Substitutions in a minibinder against a DUF6197 family protein

The target is a DUF6197 family protein from the Streptomyces griseus group.

Target sequence: MDPVTELLGKAIEVLERDGWHQGAYCSKGAGRFGADFYAYGPDDGGSVCALGALNRANSGNAWAVHRDPDVSLVRTQAHQRLSDEIGGGVPDWNDNPSRTYEDVILTFKKAMAAGG

Starting binder sequence: MDLESLEIVERILEKLSIAKDEIEEKGELSEDDKELISALQYVAYGVERINVTKLEEFEEVIDESLEKFNKASSYEERKEIMKGIIEAIRHQ

The predicted pose of the binder on its target:
């Protein structure tokens, strides 16, 4: 199994385990820097958006990419596959009020299959 | 989004992650430290949303701002730099 397909599968497990979130990488772990931020907390189980799921699966932190560029490249390639499936930007797609959790899971599965 | 654009985003996200890690390496974090970390995390999500046609121009702005952020010696200076970055994102 190629690393990108493996990462996408792990991100599905993160979404199933921790829940799906809209509007930020994660429902936890941001502070109050103006009205736009959530309270700071460790990344230890808050729900995640699609890209937050990739981050948690790839780096262990929904709010950060991995510092090793070889590891974070896999995250970038997974992101590209999702974007190709969607035909657009992943954050705006994830955050659409009409988006459902099932849409997100199906899209991840399609991105896994596209890699062969 | 094409791979070239995603690679630009990745470079920005990596620099933001490094800045965050340097604050976190202190171990015990003040409330000011937590606020700066939260701002860096918020900016990272904002970068993911940036329109491709302006991304290279935006990378230059962010690189300059993060260099100043990393060299800054006070919370207030760092806070003003983060406000500037957030403003730049909002104008996208």
């Amino acid at each position: 199994m190629d690393p990108v397909t493996e990462l996408l599968g792990k991100a599905i497990e993160v979404l199933e385990r921790d829940g799906w979130h809209q509007g930020a990488y994660c429902s936890k772990g941001a502070g109050r820097f103006g009205a736009d931020f959530y309270a700071y907390g460790p990344d230890d189980g808050g729900s995640v958006c699609a890209l937050g799921a990739l981050n948690r699966a790839n780096s262990g932190n929904a709010w950060a990419v991995h510092r090793d560029p070889d590891v974070s490249l896999v995250r970038t390639q997974a992101h590209q596959r999702l974007s190709d499936e969607i035909g657009g930007g992943v954050p705006d797609w994830n955050d659409n009020p009409s988006r459902t959790y099932e849409d997100v899971i199906l899209t991840f599965k399609k991105a896994m299959a596209a890699g062969g | 989004m094409d791979l070239e654009s995603l690679e630009i985003v990745e470079r920005i996200l990596e620099k933001l992650s490094i800045a965050k890690d340097e604050i976190e390496e202190k171990g015990e974090l003040s409330e000011d430290d937590k606020e700066l970390i939260s701002a860096l995390q918020y900016v990272a999500y904002g970068v993911e949303r940036i329109n491709v046609t302006k991304l290279e121009e935006f990378e230059e702005v962010i690189d300059e701002s993060l260099e100043k952020f990393n060299k800054a010696s006070s919370y207030e200076e760092r806070k003003e730099i983060m406000k500037g970055i957030i403003e730049a994102i909002r104008h996208q």

All structures and effects on binding described here are computed predictions, not measurements.

1. For Leu13Asn with Tyr42His, predicted binding is far lower than for the starting binder, which remains the parent. Leu13, in binder helix 1, rests against target Val65, and Tyr42, in helix 2, against target Asp36 and Phe37. Asn13 only grazes Val65, and His42 loses both partners. Either substitution could be responsible, since both give up nonpolar contact.

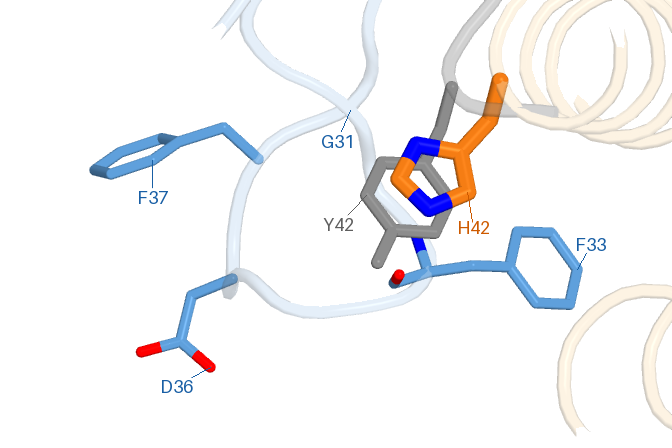
Tyr42His near target Gly31, Phe33, Asp36 and Phe37, with the old side chain gray, the new one orange and target residues blue. In every panel, a dashed line is a polar contact in that particular model; the description keeps to bonds found in a majority of the models.

2. The Asp21Trp mutant should bind about as well as the parent, which is kept. Asp21, in helix 1, forms a salt bridge with target Arg67. Tryptophan loses the charge pairing but still lies against the arginine, which may compensate.

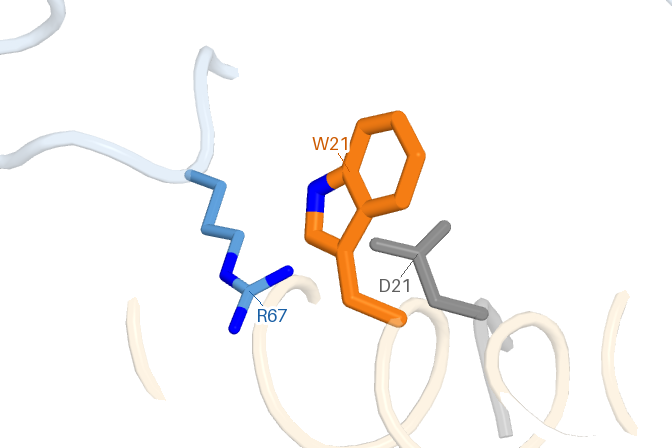
Asp21Trp beside target Arg67.

3. Glu14Met with Gln41Gly brings a possible affinity gain and becomes the parent. In helix 1, Glu14 only brushes the target, whereas the flexible, nonpolar methionine settles against target Val65, His66 and Arg67. In helix 2, Gly41 gives up most of the glutamine's contact with target Trp63. The new methionine contact is a plausible cause, but neither substitution is tested alone.

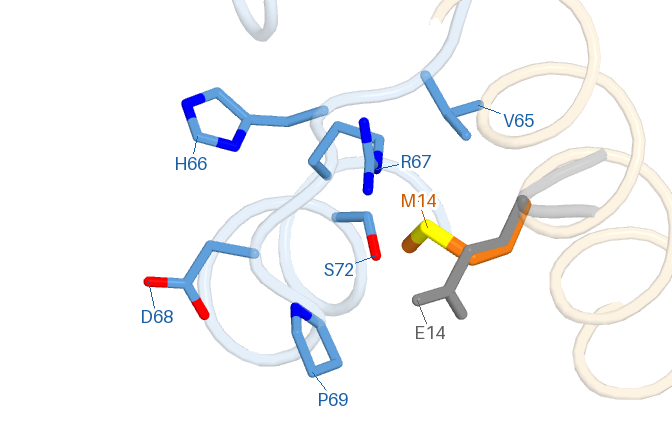
Glu14Met beside the target stretch from Val65 to Pro69, and Ser72.

4. For Ala44Pro, the predicted effect on binding is strongly unfavorable. Both residues make only light contact with target Tyr25, but the binder shifts, losing hydrogen bonds from its Glu10 to target Thr76 and its Ser17 to the target Val65 backbone. Proline probably distorts helix 2, and alanine stays.

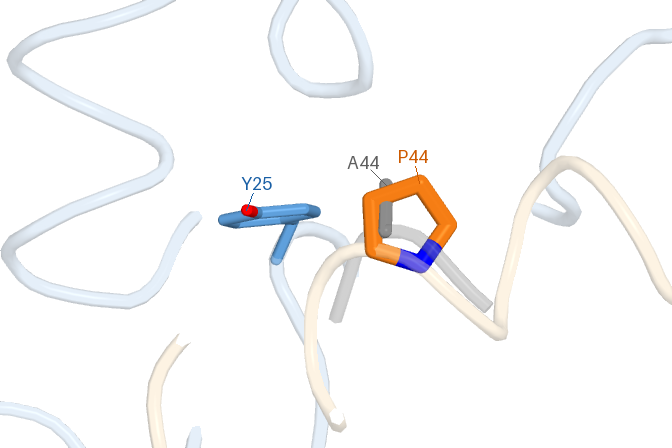
Ala44Pro beside target Tyr25.

5. For Met14Glu with Lys34Tyr, computed binding is lower, so the parent stands. Restoring glutamate removes the snug fit against target Val65, His66 and Arg67. In helix 2, position 34 trades target Tyr38 for Pro42. This fits a useful role for Met14, though Tyr34 may share the blame.

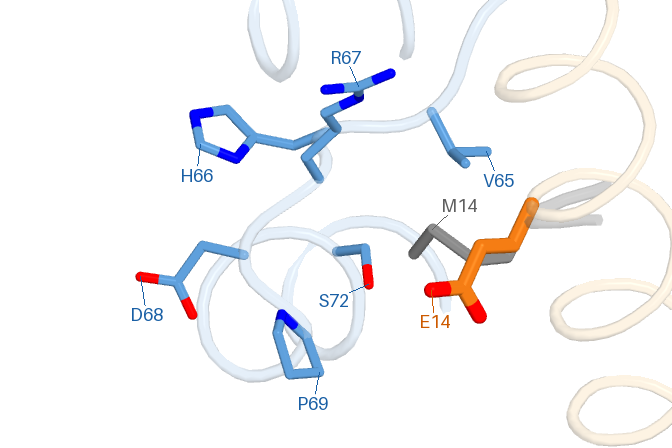
Met14Glu beside the target stretch from Val65 to Pro69, and Ser72.

6. The Leu13Asp and Tyr45Gln double mutant is expected to bind far less avidly than the parent. It cannot be placed reliably on the target, so its contacts are unknown. It removes both the leucine against target Val65 and a helix 2 tyrosine that covers target Gly23, Ala24 and Tyr25 and hydrogen-bonds to Asp95.

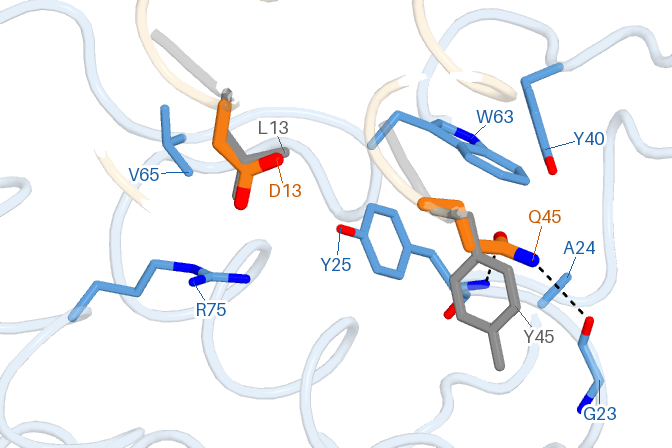
Tyr45Gln and Leu13Asp with target Gly23, Ala24, Tyr25, Tyr40, Trp63, Val65 and Arg75.

7. Glu7Leu with Arg49Lys shows a possible affinity gain and is carried forward. Leu7, in helix 1, lightly touches target Leu73 as well as the Thr76 that glutamate reached. Lys49, in helix 2, keeps the arginine's contact with target Pro91 and its salt bridge to Asp95, but not the one to Asp92. These contacts do not explain the gain.

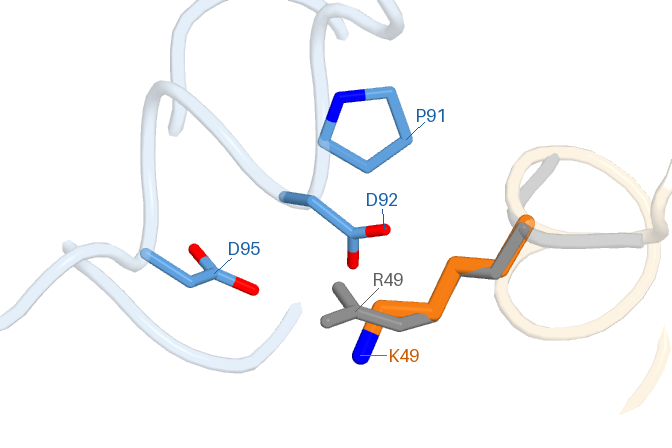
Arg49Lys beside target Pro91, Asp92 and Asp95.

8. Ser17Gln with Lys79Tyr is predicted to be neutral for binding, and neither is adopted. In helix 1, Gln17 lies against target Ala64 but loses the serine's hydrogen bond to the Val65 backbone. In helix 4, Tyr79 reaches target Arg32 and Phe33, where lysine has no stable contact. A loss and a gain may be cancelling.

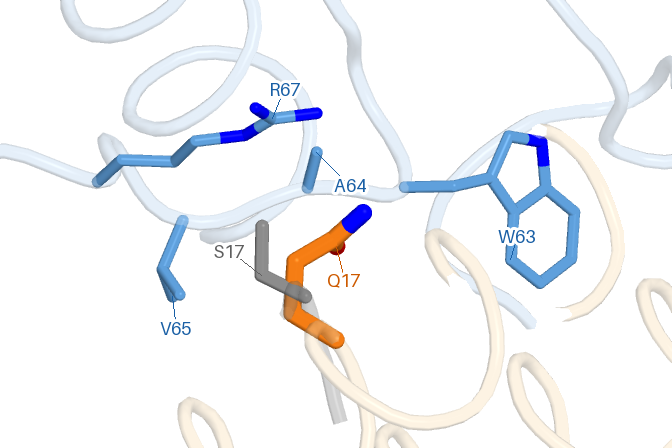
Ser17Gln near target Trp63, Ala64, Val65 and Arg67.

9. For Glu24Leu, modelled binding is lower, and glutamate stays. Either side chain at this helix 1 position merely skims target Pro42, and the binder even gains contacts elsewhere, with target Trp63 and Pro42. The contacts leave the decline unexplained.

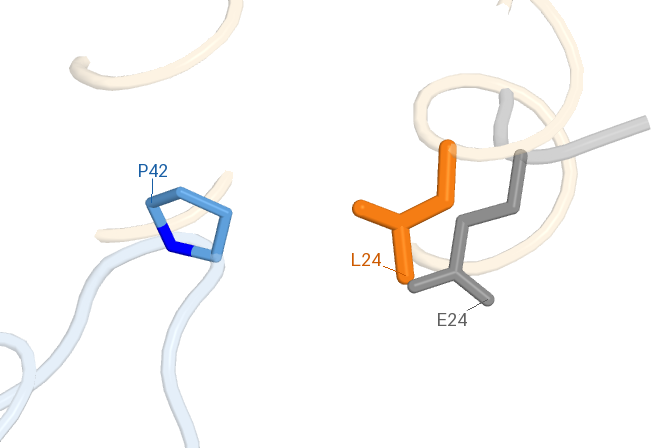
Glu24Leu beside target Pro42.

10. The Tyr45Phe mutant should bind less avidly than the parent. The ring still covers target Gly23, Ala24 and Tyr25, but the hydrogen bond to Asp95 and the contact with Pro91 disappear. Since only a hydroxyl is removed, that group appears to matter.

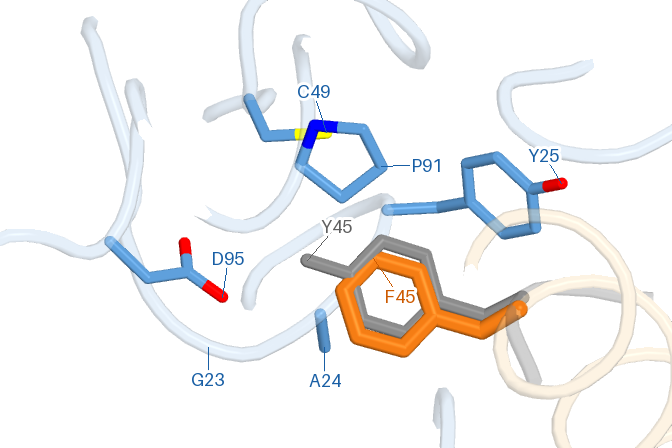
Tyr45Phe among target Gly23, Ala24, Tyr25, Cys49, Pro91 and Asp95.

11. Asp21Thr with Ala39Met carries a possible large affinity loss. Thr21 loses the salt bridge and most contact with target Arg67, while Met39, in helix 2, fits more closely against target Phe33 than alanine does. Tryptophan at 21 is tolerated without the salt bridge, so losing close contact with Arg67 may matter more, or Met39 may be at fault.

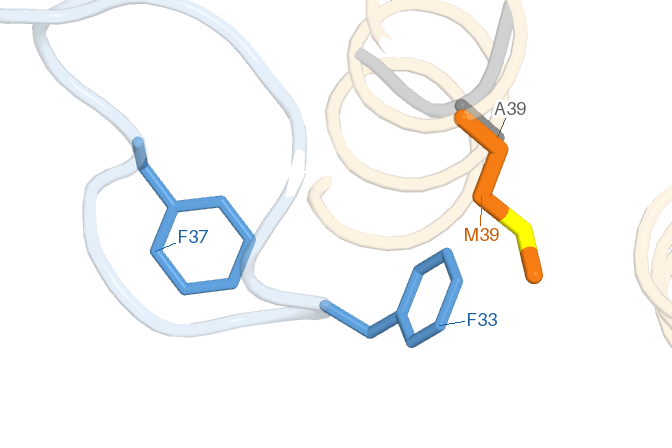
Ala39Met beside target Phe33 and Phe37.

12. For Leu29Glu with Glu35Tyr, the predicted effect on binding is unfavorable. Binder loop residue 29 loses its light touch on target Pro42, while Tyr35, in helix 2, finds target Phe37 where glutamate has no lasting partner. Binder Asp21 also stops resting against target Arg67. The added aromatic contact apparently does not offset these changes.

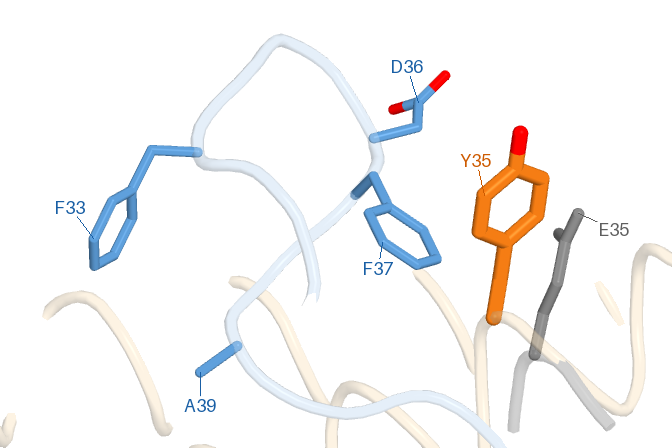
Glu35Tyr near target Phe33, Asp36, Phe37 and Ala39.

13. For Glu10Tyr, predicted binding is lower. In helix 1, tyrosine preserves the glutamate's contact and hydrogen bond with target Ser72. However, binder Met14 loses target His66, and binder Ala44 loses its backbone hydrogen bond to target Tyr25. The bulkier ring may disturb how the binder sits.

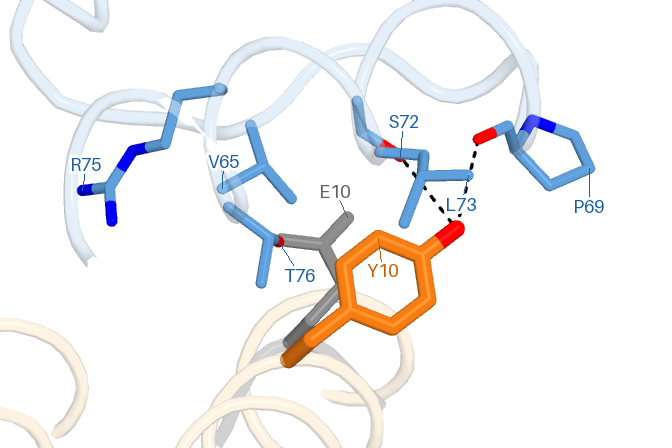
Glu10Tyr among target Val65, Pro69, Ser72, Leu73, Arg75 and Thr76.

14. The Glu24Tyr and Tyr45Ile double mutant should bind far less avidly than the parent. Tyr24 makes firmer contact with target Pro42, but Ile45 keeps only target Ala24 and Tyr25, losing Gly23, Pro91 and the hydrogen bond to Asp95. A short, branched side chain probably cannot span this site, although Tyr24 may contribute too.

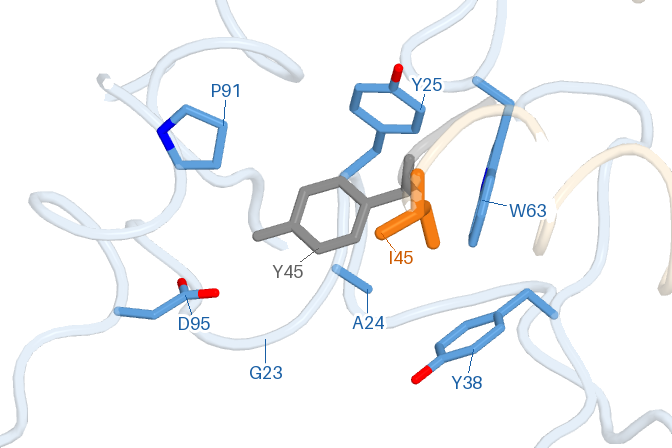
Tyr45Ile among target Gly23, Ala24, Tyr25, Tyr38, Trp63, Pro91 and Asp95.

15. Leu13Glu with Met82Gln carries a possible large affinity loss. Glu13 leaves target Val65 for a hydrogen bond to Tyr25 and a salt bridge to Arg75, while binder Ala44 and Glu48 lose their close fit against that tyrosine. Gln82, in helix 4, gains target Phe33. The new polar bonds seem a poor exchange for leucine, though position 13 is never changed alone.

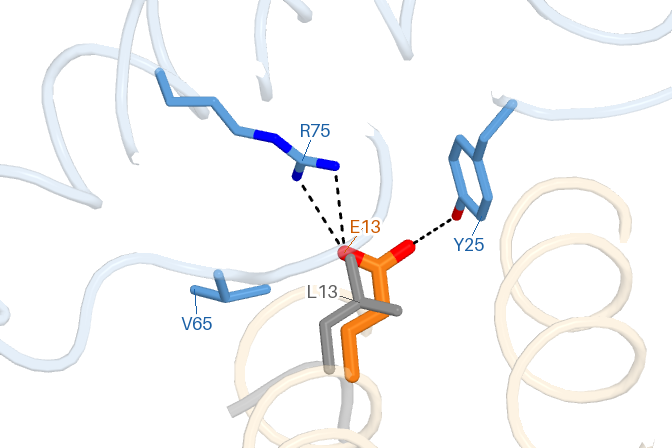
Leu13Glu among target Tyr25, Val65 and Arg75.

16. For Leu7Lys with Tyr45Phe, the computed effect on binding is unfavorable. Lys7 loses the faint contact with target Leu73 and Thr76, and Phe45 again loses target Pro91 and Asp95. Tyr45Phe alone gives a similar decline, so the lysine may have little effect.

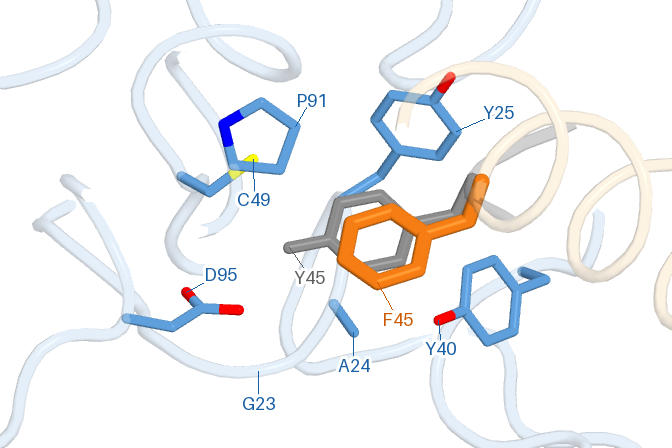
Tyr45Phe among target Gly23, Ala24, Tyr25, Tyr40, Cys49, Pro91 and Asp95.

17. For Tyr45Arg, predicted binding is lower. Arginine forms a salt bridge with target Asp95 and lies against Ala24, Tyr25 and Cys49, but gives up Gly23 and Pro91. Taken with the phenylalanine result, this suggests the site needs both a flat ring and a polar tip.

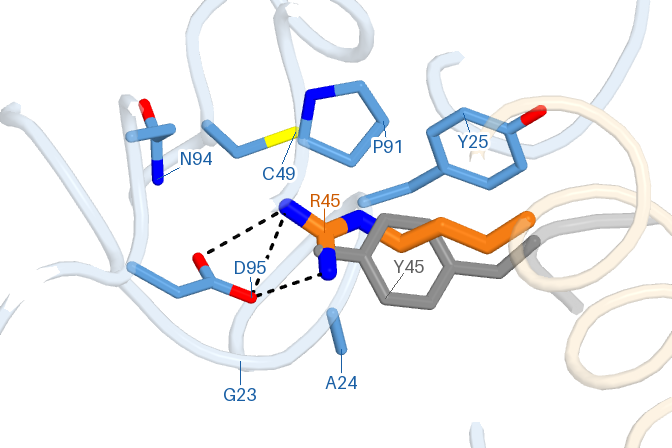
Tyr45Arg among target Gly23, Ala24, Tyr25, Cys49, Pro91, Asn94 and Asp95.

18. The Leu7Ile and Met14Leu double mutant should bind much as the parent does, and is not adopted. Ile7 makes no consistent target contact. Leu14 keeps target Arg67 and exchanges His66 for Pro69, suggesting that this patch accepts more than one nonpolar side chain.

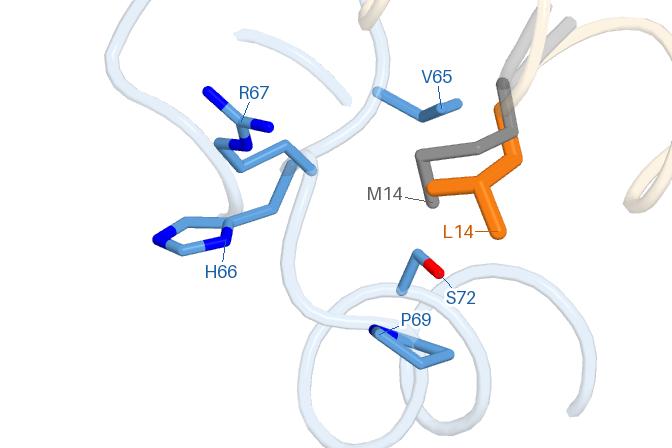
Met14Leu near target Val65, His66, Arg67, Pro69 and Ser72.

19. Lys79Tyr shows a possible affinity gain and is kept. The ring lies against target Arg32 and Phe33, which lysine does not hold. New hydrogen bonds also join binder Glu35 and Ser38 to the backbone of target Arg32 and Ala30, respectively, and binder Tyr75 to Arg32. The tyrosine may help seat this target loop, and its benefit alone suggests that Ser17Gln offsets it in mutant 8.

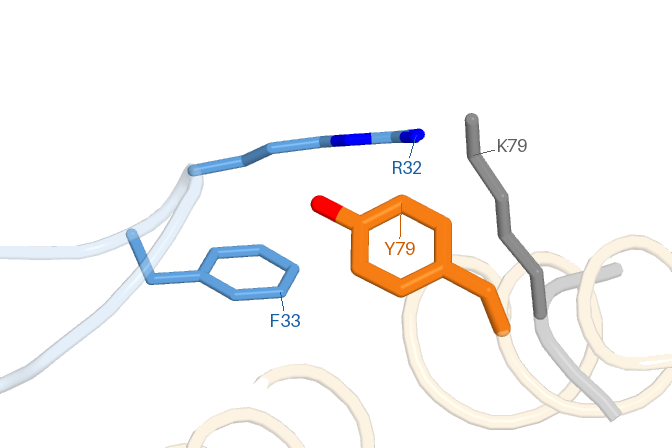
Lys79Tyr beside target Arg32 and Phe33.

The best design carries Glu7Leu, Glu14Met, Gln41Gly, Arg49Lys and Lys79Tyr. It is predicted to bind far better than the starting binder, with a confidently modelled interface.

Final binder sequence: MDLESLLIVERILMKLSIAKDEIEEKGELSEDDKELISALGYVAYGVEKINVTKLEEFEEVIDESLEKFNKASSYEERYEIMKGIIEAIRHQ

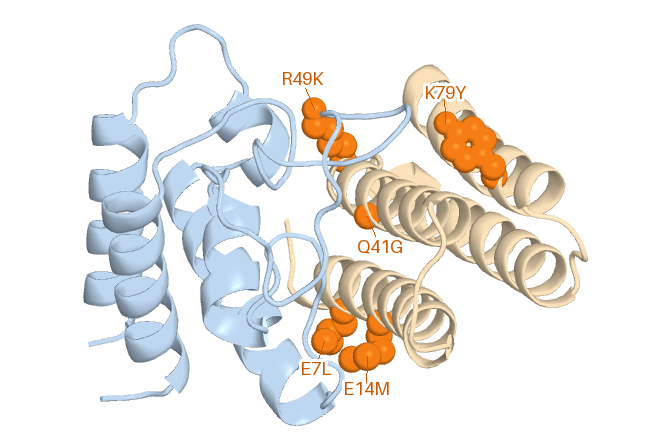
The final complex, with the target pale blue, the binder pale orange and side chains that differ from the start as orange spheres.

The predictions favor tyrosine at binder position 45, with its ring over target Gly23, Ala24 and Tyr25 and its hydroxyl at Asp95. Nearby, the best design has Ala44 and Glu48 against target Tyr25, Glu48 paired with target Arg75, and a positive Lys49 facing target Asp92 and Asp95. In helix 4, Tyr79 is favored against target Arg32 and Phe33.

Along helix 1, the predictions favor Leu13 against target Val65 and a nonpolar residue at 14 beside target Arg67, though this evidence comes from double mutants. They also support Glu10 at target Ser72, Ser17 bonded to the target Val65 backbone, and a residue at 21 that stays in close contact with target Arg67.

They argue against proline at 44, tyrosine at 10, leucine at 24, every tested replacement of Tyr45 and, less certainly, polar residues at 13. A new salt bridge or aromatic contact is not enough to improve predicted binding when it comes at the cost of these existing contacts.